Changes to a nanobody directed at a NUDIX hydrolase from Mollicutes

The target was a NUDIX family hydrolase from Mollicutes. The site lay along its β-strands and the adjoining helices and loops, where hydrophobic side chains are interspersed with acidic ones.

Target sequence: MKIKQVVGIAFIENNKLLIVQSRNSSKTNSYTFIGGGVEEGETLVEAAKREVSEEIHSGFTIKDEELELVFEKTEQAASDPNLTISMHVFLAHKKINVPLIPNNEILIYHWYSMDEDYNVSNSIRDFLEYAKENNIIANDLKR

Starting nanobody sequence: QVQLQESGGGLVQPGGSLRLSCAASGTIFRLLSMGWYRQAPGKERELVASIIGFGNTKYAESVEGRFTISRDNVKNTLYLQMNSLKPEDTAMYYCRDIVRDSWGQGTQVTVSS

The predicted pose of the binder on its target:
Amino acid sequence: MKIKQVVGIAFIENNKLLIVQSRNSSKTNSYTFIGGGVEEGETLVEAAKREVSEEIHSGFTIKDEELELVFEKTEQAASDPNLTISMHVFLAHKKINVPLIPNNEILIYHWYSMDEDYNVSNSIRDFLEYAKENNIIANDLKR
Amino acid sequence: QVQLQESGGGLVQPGGSLRLSCAASGTIFRLLSMGWYRQAPGKERELVASIIGFGNTKYAESVEGRFTISRDNVKNTLYLQMNSLKPEDTAMYYCRDIVRDSWGQGTQVTVSS
């Protein structure tokens, strides 16, 4: 069995999750976390820091203590029964203080509310349910 | 960097109990994501128990119901309460910071009559 380690970084501001569309995910109009695969020799936190720098802004840095592993999900790849995806989601404790500008990797940035009709990944759906259960994001009634 | 130091291992009779401790020092983070692993002679290192996030735990099937992982975020200490110990639990036990892949030196648990 082959296992691919993947990190996702959850930036949450004003009760919304940052979601992105890459060139690859744009082909299916799908949205994912900031994140990507863990490279050989990297720790999970090293991969998370690298992906943030690559996908937000090369001058936007995030420290180890600003990342907190809060959620994990493992599932078989739909197209390859011998490939297991192990997703590790870090909650970011740093606000994004740079412009979110499309680049070679990311075509769209969007601050997502669960009441919006976006084609988000299964890992985002599962993470947001977990986040509600643990008060990382507010339940949406009462306004 | 995180430094990890295990303690609490020893020799115990079958059916006995031990409590392992792992003191974490160095850079202090919110909600330490940690695990206990063990390695018996001639075997691969295996996950025993982990705790991440707001207290989500996972246990190896062989220890579920007998072992309890917990942590004290004020003292930065991870614990493993081991009850109803069996000879098969004999191993070197290591704590690990999962996100940084940092390991302690290990503490030996020996279950023997």
């Amino acid at each position: 069995m082959k296992i691919k380690q993947v990190v996702g970084i959850a930036f949450i501001e004003n009760n919304k999750l940052l979601i992105v569309q890459s060139r690859n995910s744009s082909k299916t109009n799908s949205y994912t976390f900031i994140g990507g695969g863990v490279e050989e020799g990297e720790t999970l936190v090293e991969a998370a820091k690298r992906e943030v720098s690559e996908e937000i802004h090369s001058g936007f840095t995030i420290k180890d203590e600003e990342l907190e592993l809060v959620f994990e999900k493992t599932e078989q790849a739909a197209s390859d029964p011998n490939l297991t995806i192990s997703m590790h989601v870090f909650l970011a404790h740093k606000k994004i203080n740079v412009p979110l500008i499309p680049n070679n990797e990311i075509l769209i940035y969007h601050w997502y509310s669960m009441d919006e009709d976006y084609n988000v990944s299964n890992s985002i759906r599962d993470f947001l349910e977990y986040a509600k259960e643990n008060n990382i994001i507010a339940n949406d009634l009462k306004r | 960097q995180v430094q990890l130091q295990e303690s609490g291992g020893g020799l115990v009779q079958p059916g006995g109990s031990l409590r392992l401790s792992c003191a974490a020092s160095g850079t202090i983070f919110r909600l330490l994501s940690m695990g206990w692993y063990r390695q018996a002679p001639g075997k691969e290192r295996e996950l025993v128990a982990s705790i991440i996030g707001f207290g989500n735990t996972k246990y190896a099937e062989s220890v579920e119901g007998r072992f309890t992982i917990s942590r004290d975020n004020v003292k930065n200490t991870l614990y493993l309460q081991m009850n109803s110990l069996k000879p098969e639990d004999t191993a070197m036990y290591y704590c690990r910071d999962i996100v940084r892949d940092s390991w302690g030196q290990g503490t030996q648990v020996t279950v023997s009559s």

Residues are numbered sequentially along each chain, without an antibody numbering scheme. All structures and effects described here were computed from a model and remain untested by experiment.

The first design, I98L/D101N, altered the nanobody's CDR3 loop, where I98 grazed target L44 and L69 and D101 grazed target T43. It scored below the starting design. The model could not place it reliably, and such faint contacts did not explain the loss.

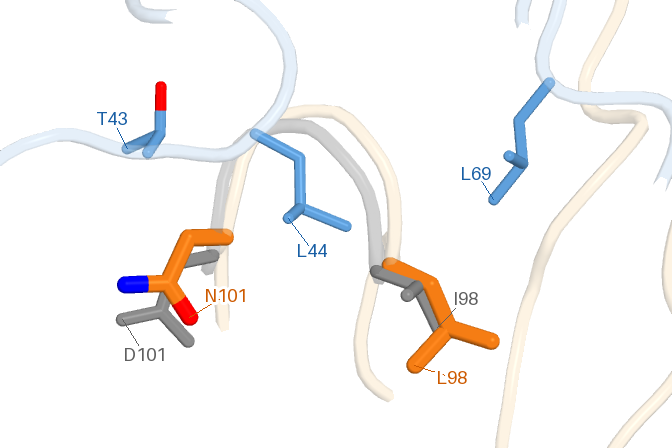
I98L/D101N overlaid on the starting pose near target T43, L44 and L69, with old side chains gray, new ones orange and target residues blue. In every panel, a dashed line is a polar contact in that particular model; the discussion ignores those that don't recur across predictions.

In CDR1, L31M/S33E replaced a leucine resting against target E68 and a serine that touched target L69 and hydrogen-bonded to its backbone. Predicted binding was greatly reduced, and no clear binding mode emerged. Glutamate may have been too large and too acidic for a position near target E68 and E72.

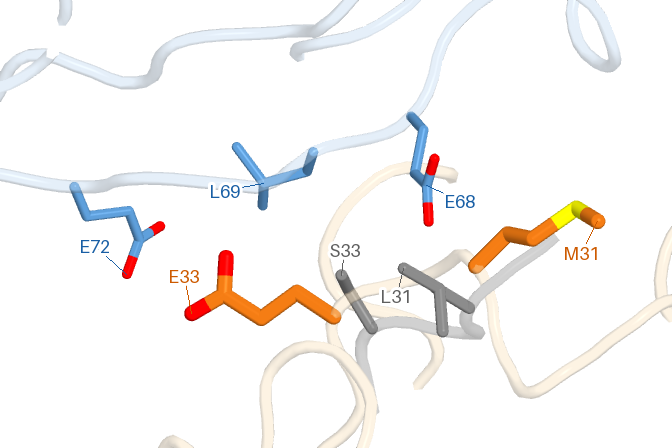
L31M/S33E overlaid on the starting pose beside target E68, L69 and E72.

I28Y/F54Y put tyrosines at CDR1 I28, which brushed target E65, and CDR2 F54, which lay against target N134 and I136. The design scored far below the start, with an uncertain placement. Burying a hydroxyl in the largely hydrophobic surroundings of position 54 was one possible cost.

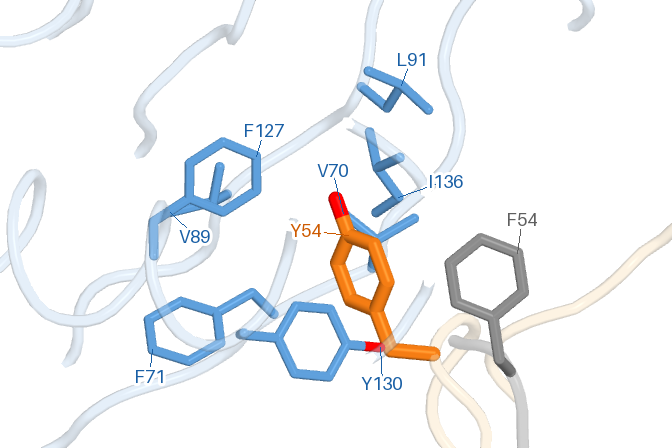
F54Y overlaid on the starting pose among target V70, L91, Y130 and I136.

T27R/V99T changed CDR1 T27, which had no stable contact, and CDR3 V99, which bonded backbone to backbone with target V45 and nestled against V45, L69 and F90. The pair was expected to hurt binding badly and gave no dependable complex. Threonine resembles valine in shape, but its hydroxyl probably suited this nonpolar patch poorly.

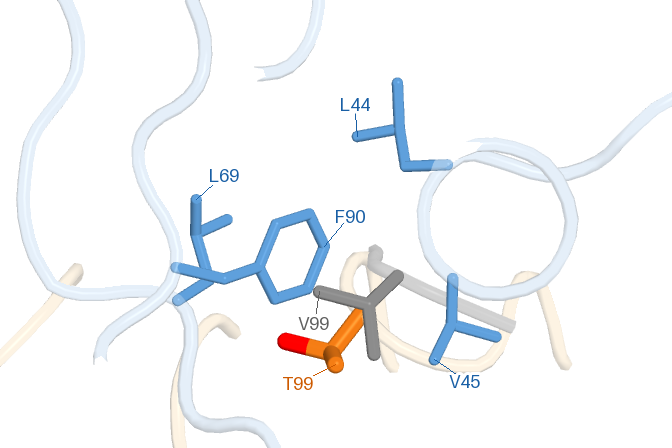
V99T overlaid on the starting pose against target L44, V45, L69 and F90.

L31V/I52V shortened two side chains, L31 against target E68 and CDR2 I52 against target E72. Predicted binding was reduced. The new contacts were uncertain, although the valines may have fallen short of the target strand.

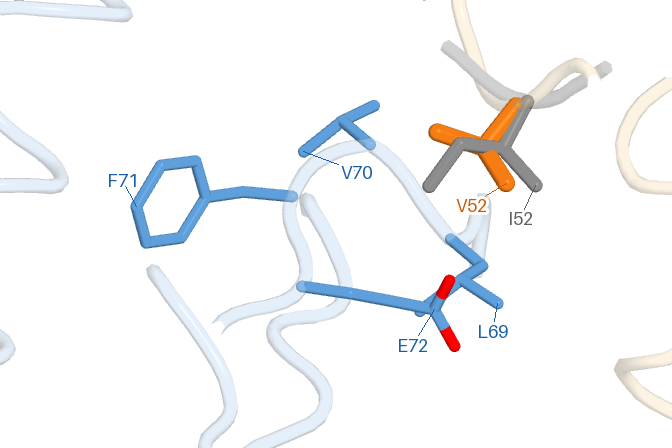
I52V beside target L69, V70, F71 and E72.

F54L/R100K exchanged the ring touching target N134 and I136, together with the CDR3 arginine that formed a salt bridge with target D64. This design scored below the start and lacked a reliable pose. Lysine kept the charge, so the loss perhaps reflected the missing ring or arginine's hydrogen-bonding geometry.

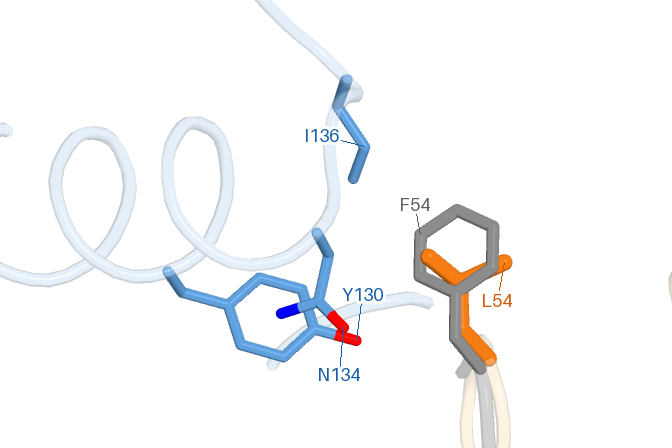
F54L near target Y130, N134 and I136.

In F29A/N56L, the changes fell on CDR1 F29, which made no lasting contact, and CDR2 N56, which hydrogen-bonded to target Y130. Predicted binding fell sharply, leaving the interface unresolved. Leucine's side chain cannot make that bond, and removing F29 may also have loosened its loop.

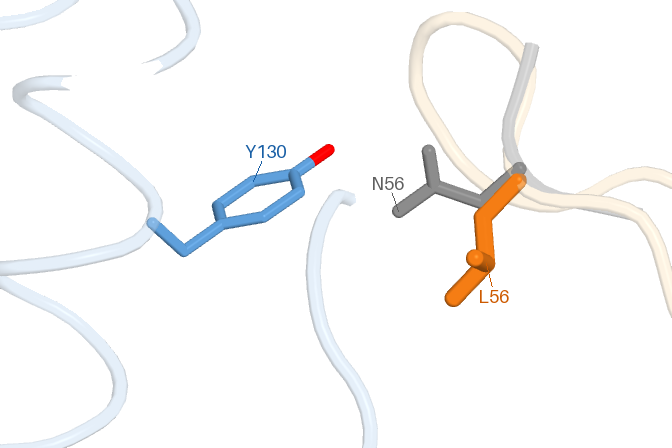
N56L overlaid on the starting pose next to target Y130.

I28N/R30H altered CDR1 residues that lightly touched target E65 and E68, respectively. It scored far below the start and could not be positioned with confidence. Giving up a positive charge beside these acidic residues may have contributed.

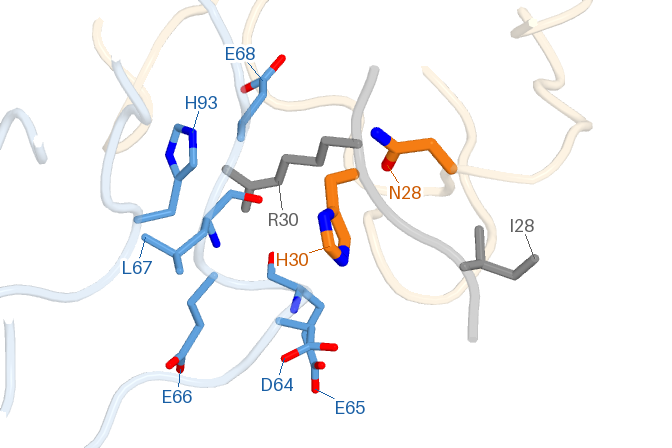
I28N/R30H near target D64, E65, E68 and H93.

S33R/G53A enlarged the serine bonded to target L69 and a CDR2 glycine that skimmed target L69, V70 and Y130. Together the changes were expected to hurt considerably. No convincing pose was found, possibly because there was little room so close to the strand.

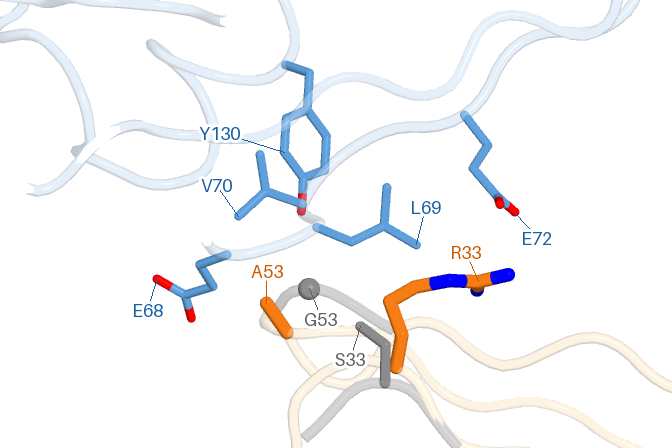
S33R/G53A overlaid on the starting pose by target E68, L69, V70, E72 and Y130.

I52T/V99T placed threonines where I52 met target E72 and V99 met target V45, L69 and F90. Predicted binding was much reduced, with no settled orientation. Both designs containing V99T had thus fared poorly, suggesting a need for a nonpolar residue there, though neither isolated that change.

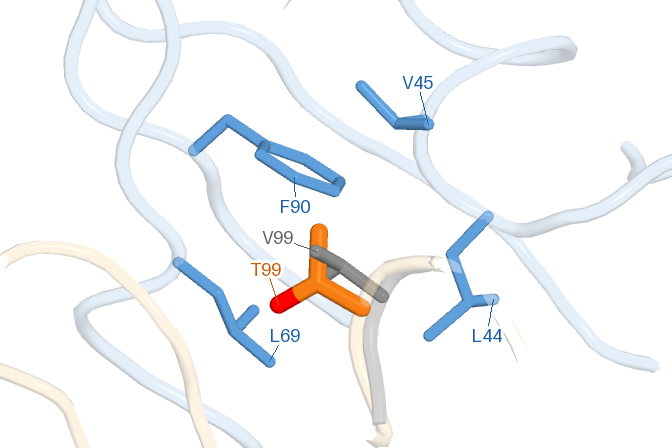
V99T superimposed on the starting pose near target L44, V45, L69 and F90.

F29Y/I52V added a hydroxyl to F29, which had no regular target partner, and trimmed the isoleucine against target E72. It scored far below the start, which remained the best design so far. The complex was poorly defined, and a disturbed CDR1 or thinner packing at position 52 could each have been responsible.

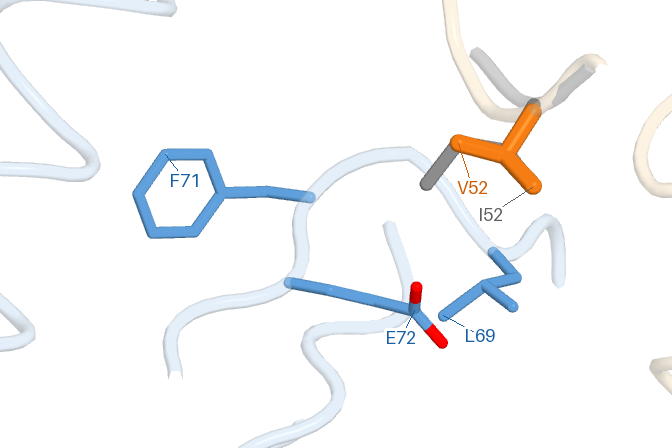
I52V overlaid on the starting pose alongside target L69, F71 and E72.

I28E/S33A replaced the isoleucine brushing target E65 and the serine bonded to the backbone of target L69. Predicted binding was greatly improved, and this became the best design so far. E28 made no stable contact, A33 lay against L69 without the hydrogen bond, and nanobody R100 gained packing against target D64. Since designs with glutamate or arginine at position 33 had fared badly, a small nonpolar residue plausibly fitted best, although E28 may have contributed.

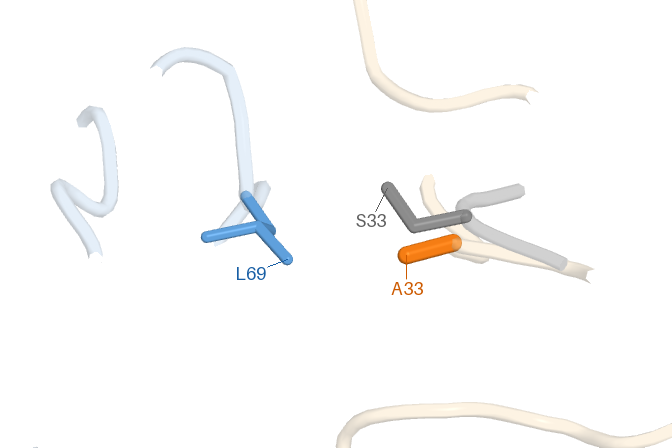
S33A against target L69.

On this new background, L31N/G53M changed the leucine against target E68 and the glycine, whose backbone now bonded to that of target L69. The design scored far below the best so far and had no trustworthy pose. Methionine may have obstructed the backbone pairing, consistent with the earlier loss involving G53A, while asparagine offered less nonpolar surface.

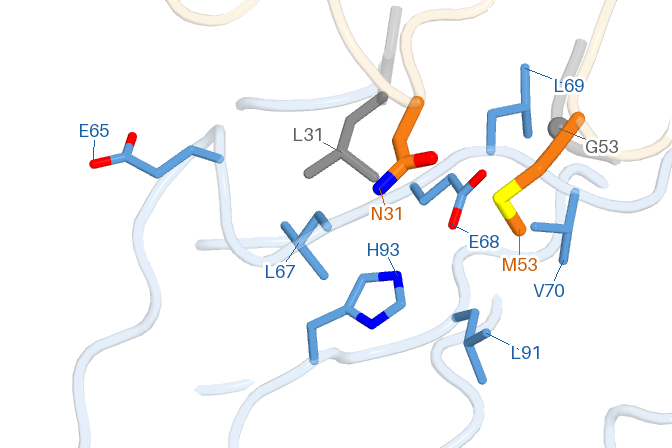
L31N/G53M overlaid on the earlier pose near target E65, E68, L69, V70 and H93.

V99I/D101N enlarged the valine that touched target V45, L69 and F90 and paired with the backbone of L44 and V45, and neutralized the aspartate grazing target T43. It scored above the best design so far, and both changes were carried forward. I99 kept those contacts and added a backbone hydrogen bond to T43, which N101 still only grazed. Isoleucine may have filled the hydrophobic patch more fully, though losing a negative charge near an acidic surface could also have helped.

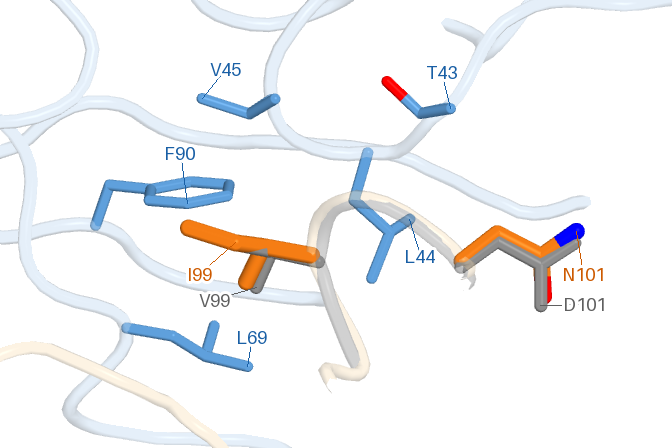
V99I/D101N with target T43, L44, V45, L69 and F90.

L31F/M34L altered CDR1 L31, by then against target E65 and E68, and M34, which had no persistent contact. The pair was expected to help and was retained. F31 kept both glutamate contacts and reached target H93, L34 remained without a steady partner, and nanobody F54 lost its packing against target Y130. The broader ring at position 31 was a plausible source of the gain, but an internal effect of L34 could not be excluded.

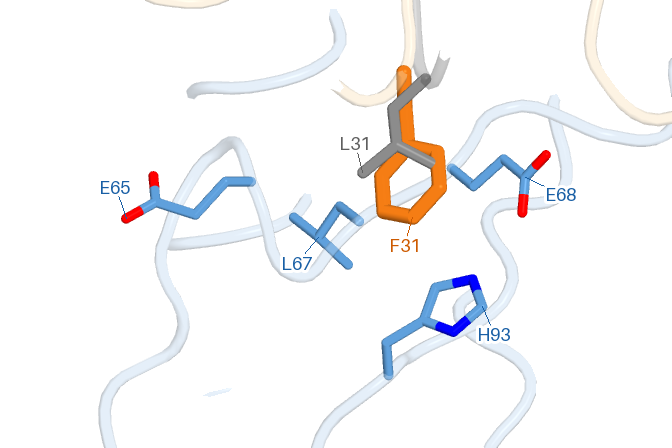
L31F beside target E65, L67, E68 and H93.

E28T/I99V changed E28, still without a steady contact, and restored valine where I99 bonded to the backbone of target L44 and V45 and rested on V45, L69 and F90. Predicted binding dropped steeply, and the placement became uncertain. This agreed with a preference for isoleucine at position 99, although E28 may have mattered in ways its contacts did not reveal.

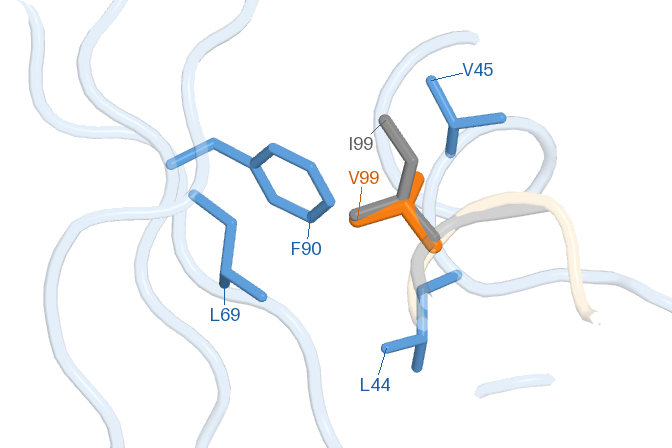
I99V overlaid on the earlier pose against target L44, V45, L69 and F90.

F54L/I98M replaced the ring now lying among target V70, L91, N134 and I136, and the isoleucine grazing target L44. It scored far below the best design so far. L54 retained only N134, while M98 still grazed L44. Elsewhere, nanobody F31, I52 and G53 lost contacts with target H93, V70 and Y130, respectively. Nanobody R30 gained a salt bridge to target E68 and a hydrogen bond to H93, and I99 gained packing against target L44. These gains apparently could not offset the lost hydrophobic packing, in keeping with the earlier design containing F54L.

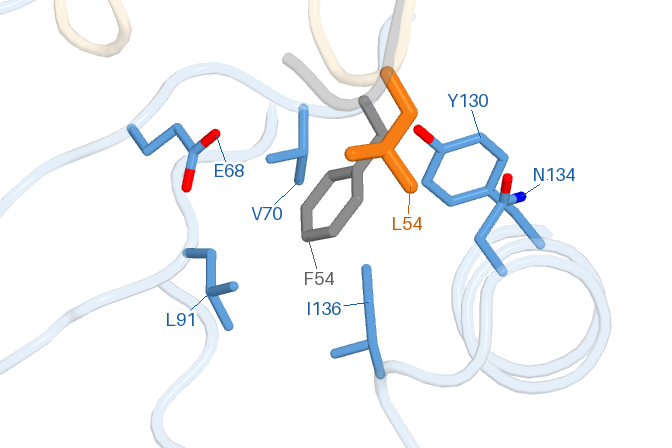
F54L among target V70, L91, Y130, N134 and I136.

The best design overall carried I28E/L31F/S33A/M34L/V99I/D101N. It scored far above the start, and its interface was predicted with confidence.

Final nanobody sequence: QVQLQESGGGLVQPGGSLRLSCAASGTEFRFLALGWYRQAPGKERELVASIIGFGNTKYAESVEGRFTISRDNVKNTLYLQMNSLKPEDTAMYYCRDIIRNSWGQGTQVTVSS

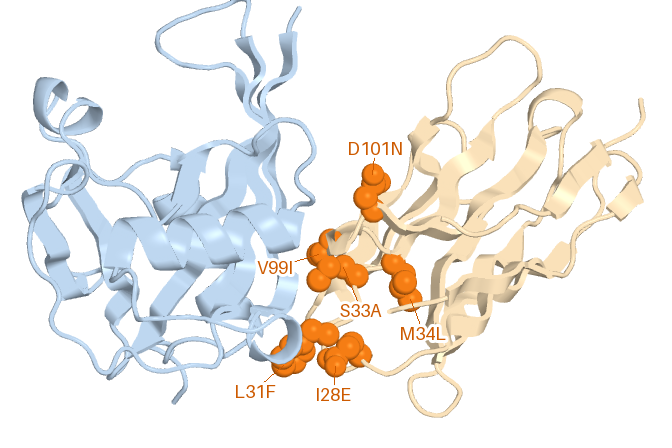
The final complex, with the target pale blue, the nanobody pale orange and side chains that differ from the start as orange spheres.

Taken together, the predictions favored a binder that lay close to the target strand around L69 and covered the hydrophobic patches beside it. Close approach went with small residues, alanine at position 33 and glycine at 53, the latter paired with the backbone of target L69. Larger nonpolar residues supplied the packing: isoleucine at 52 along target L69 to E72, isoleucine at 99 on target V45, L69 and F90, phenylalanine at 54 among target V70, L91, N134 and I136, and phenylalanine at 31 across target E65, E68 and H93. The favored polar links were backbone bonds from position 99 to target L44 and V45, asparagine at 56 bonded to the backbone of target V70, and arginine at 100 paired with target D64. Because every change was made in a pair, individual preferences remain inferences, but the predictions argued against bulk at positions 33 and 53, shorter or more polar residues at 31, 52 and 99, and leucine or tyrosine at 54.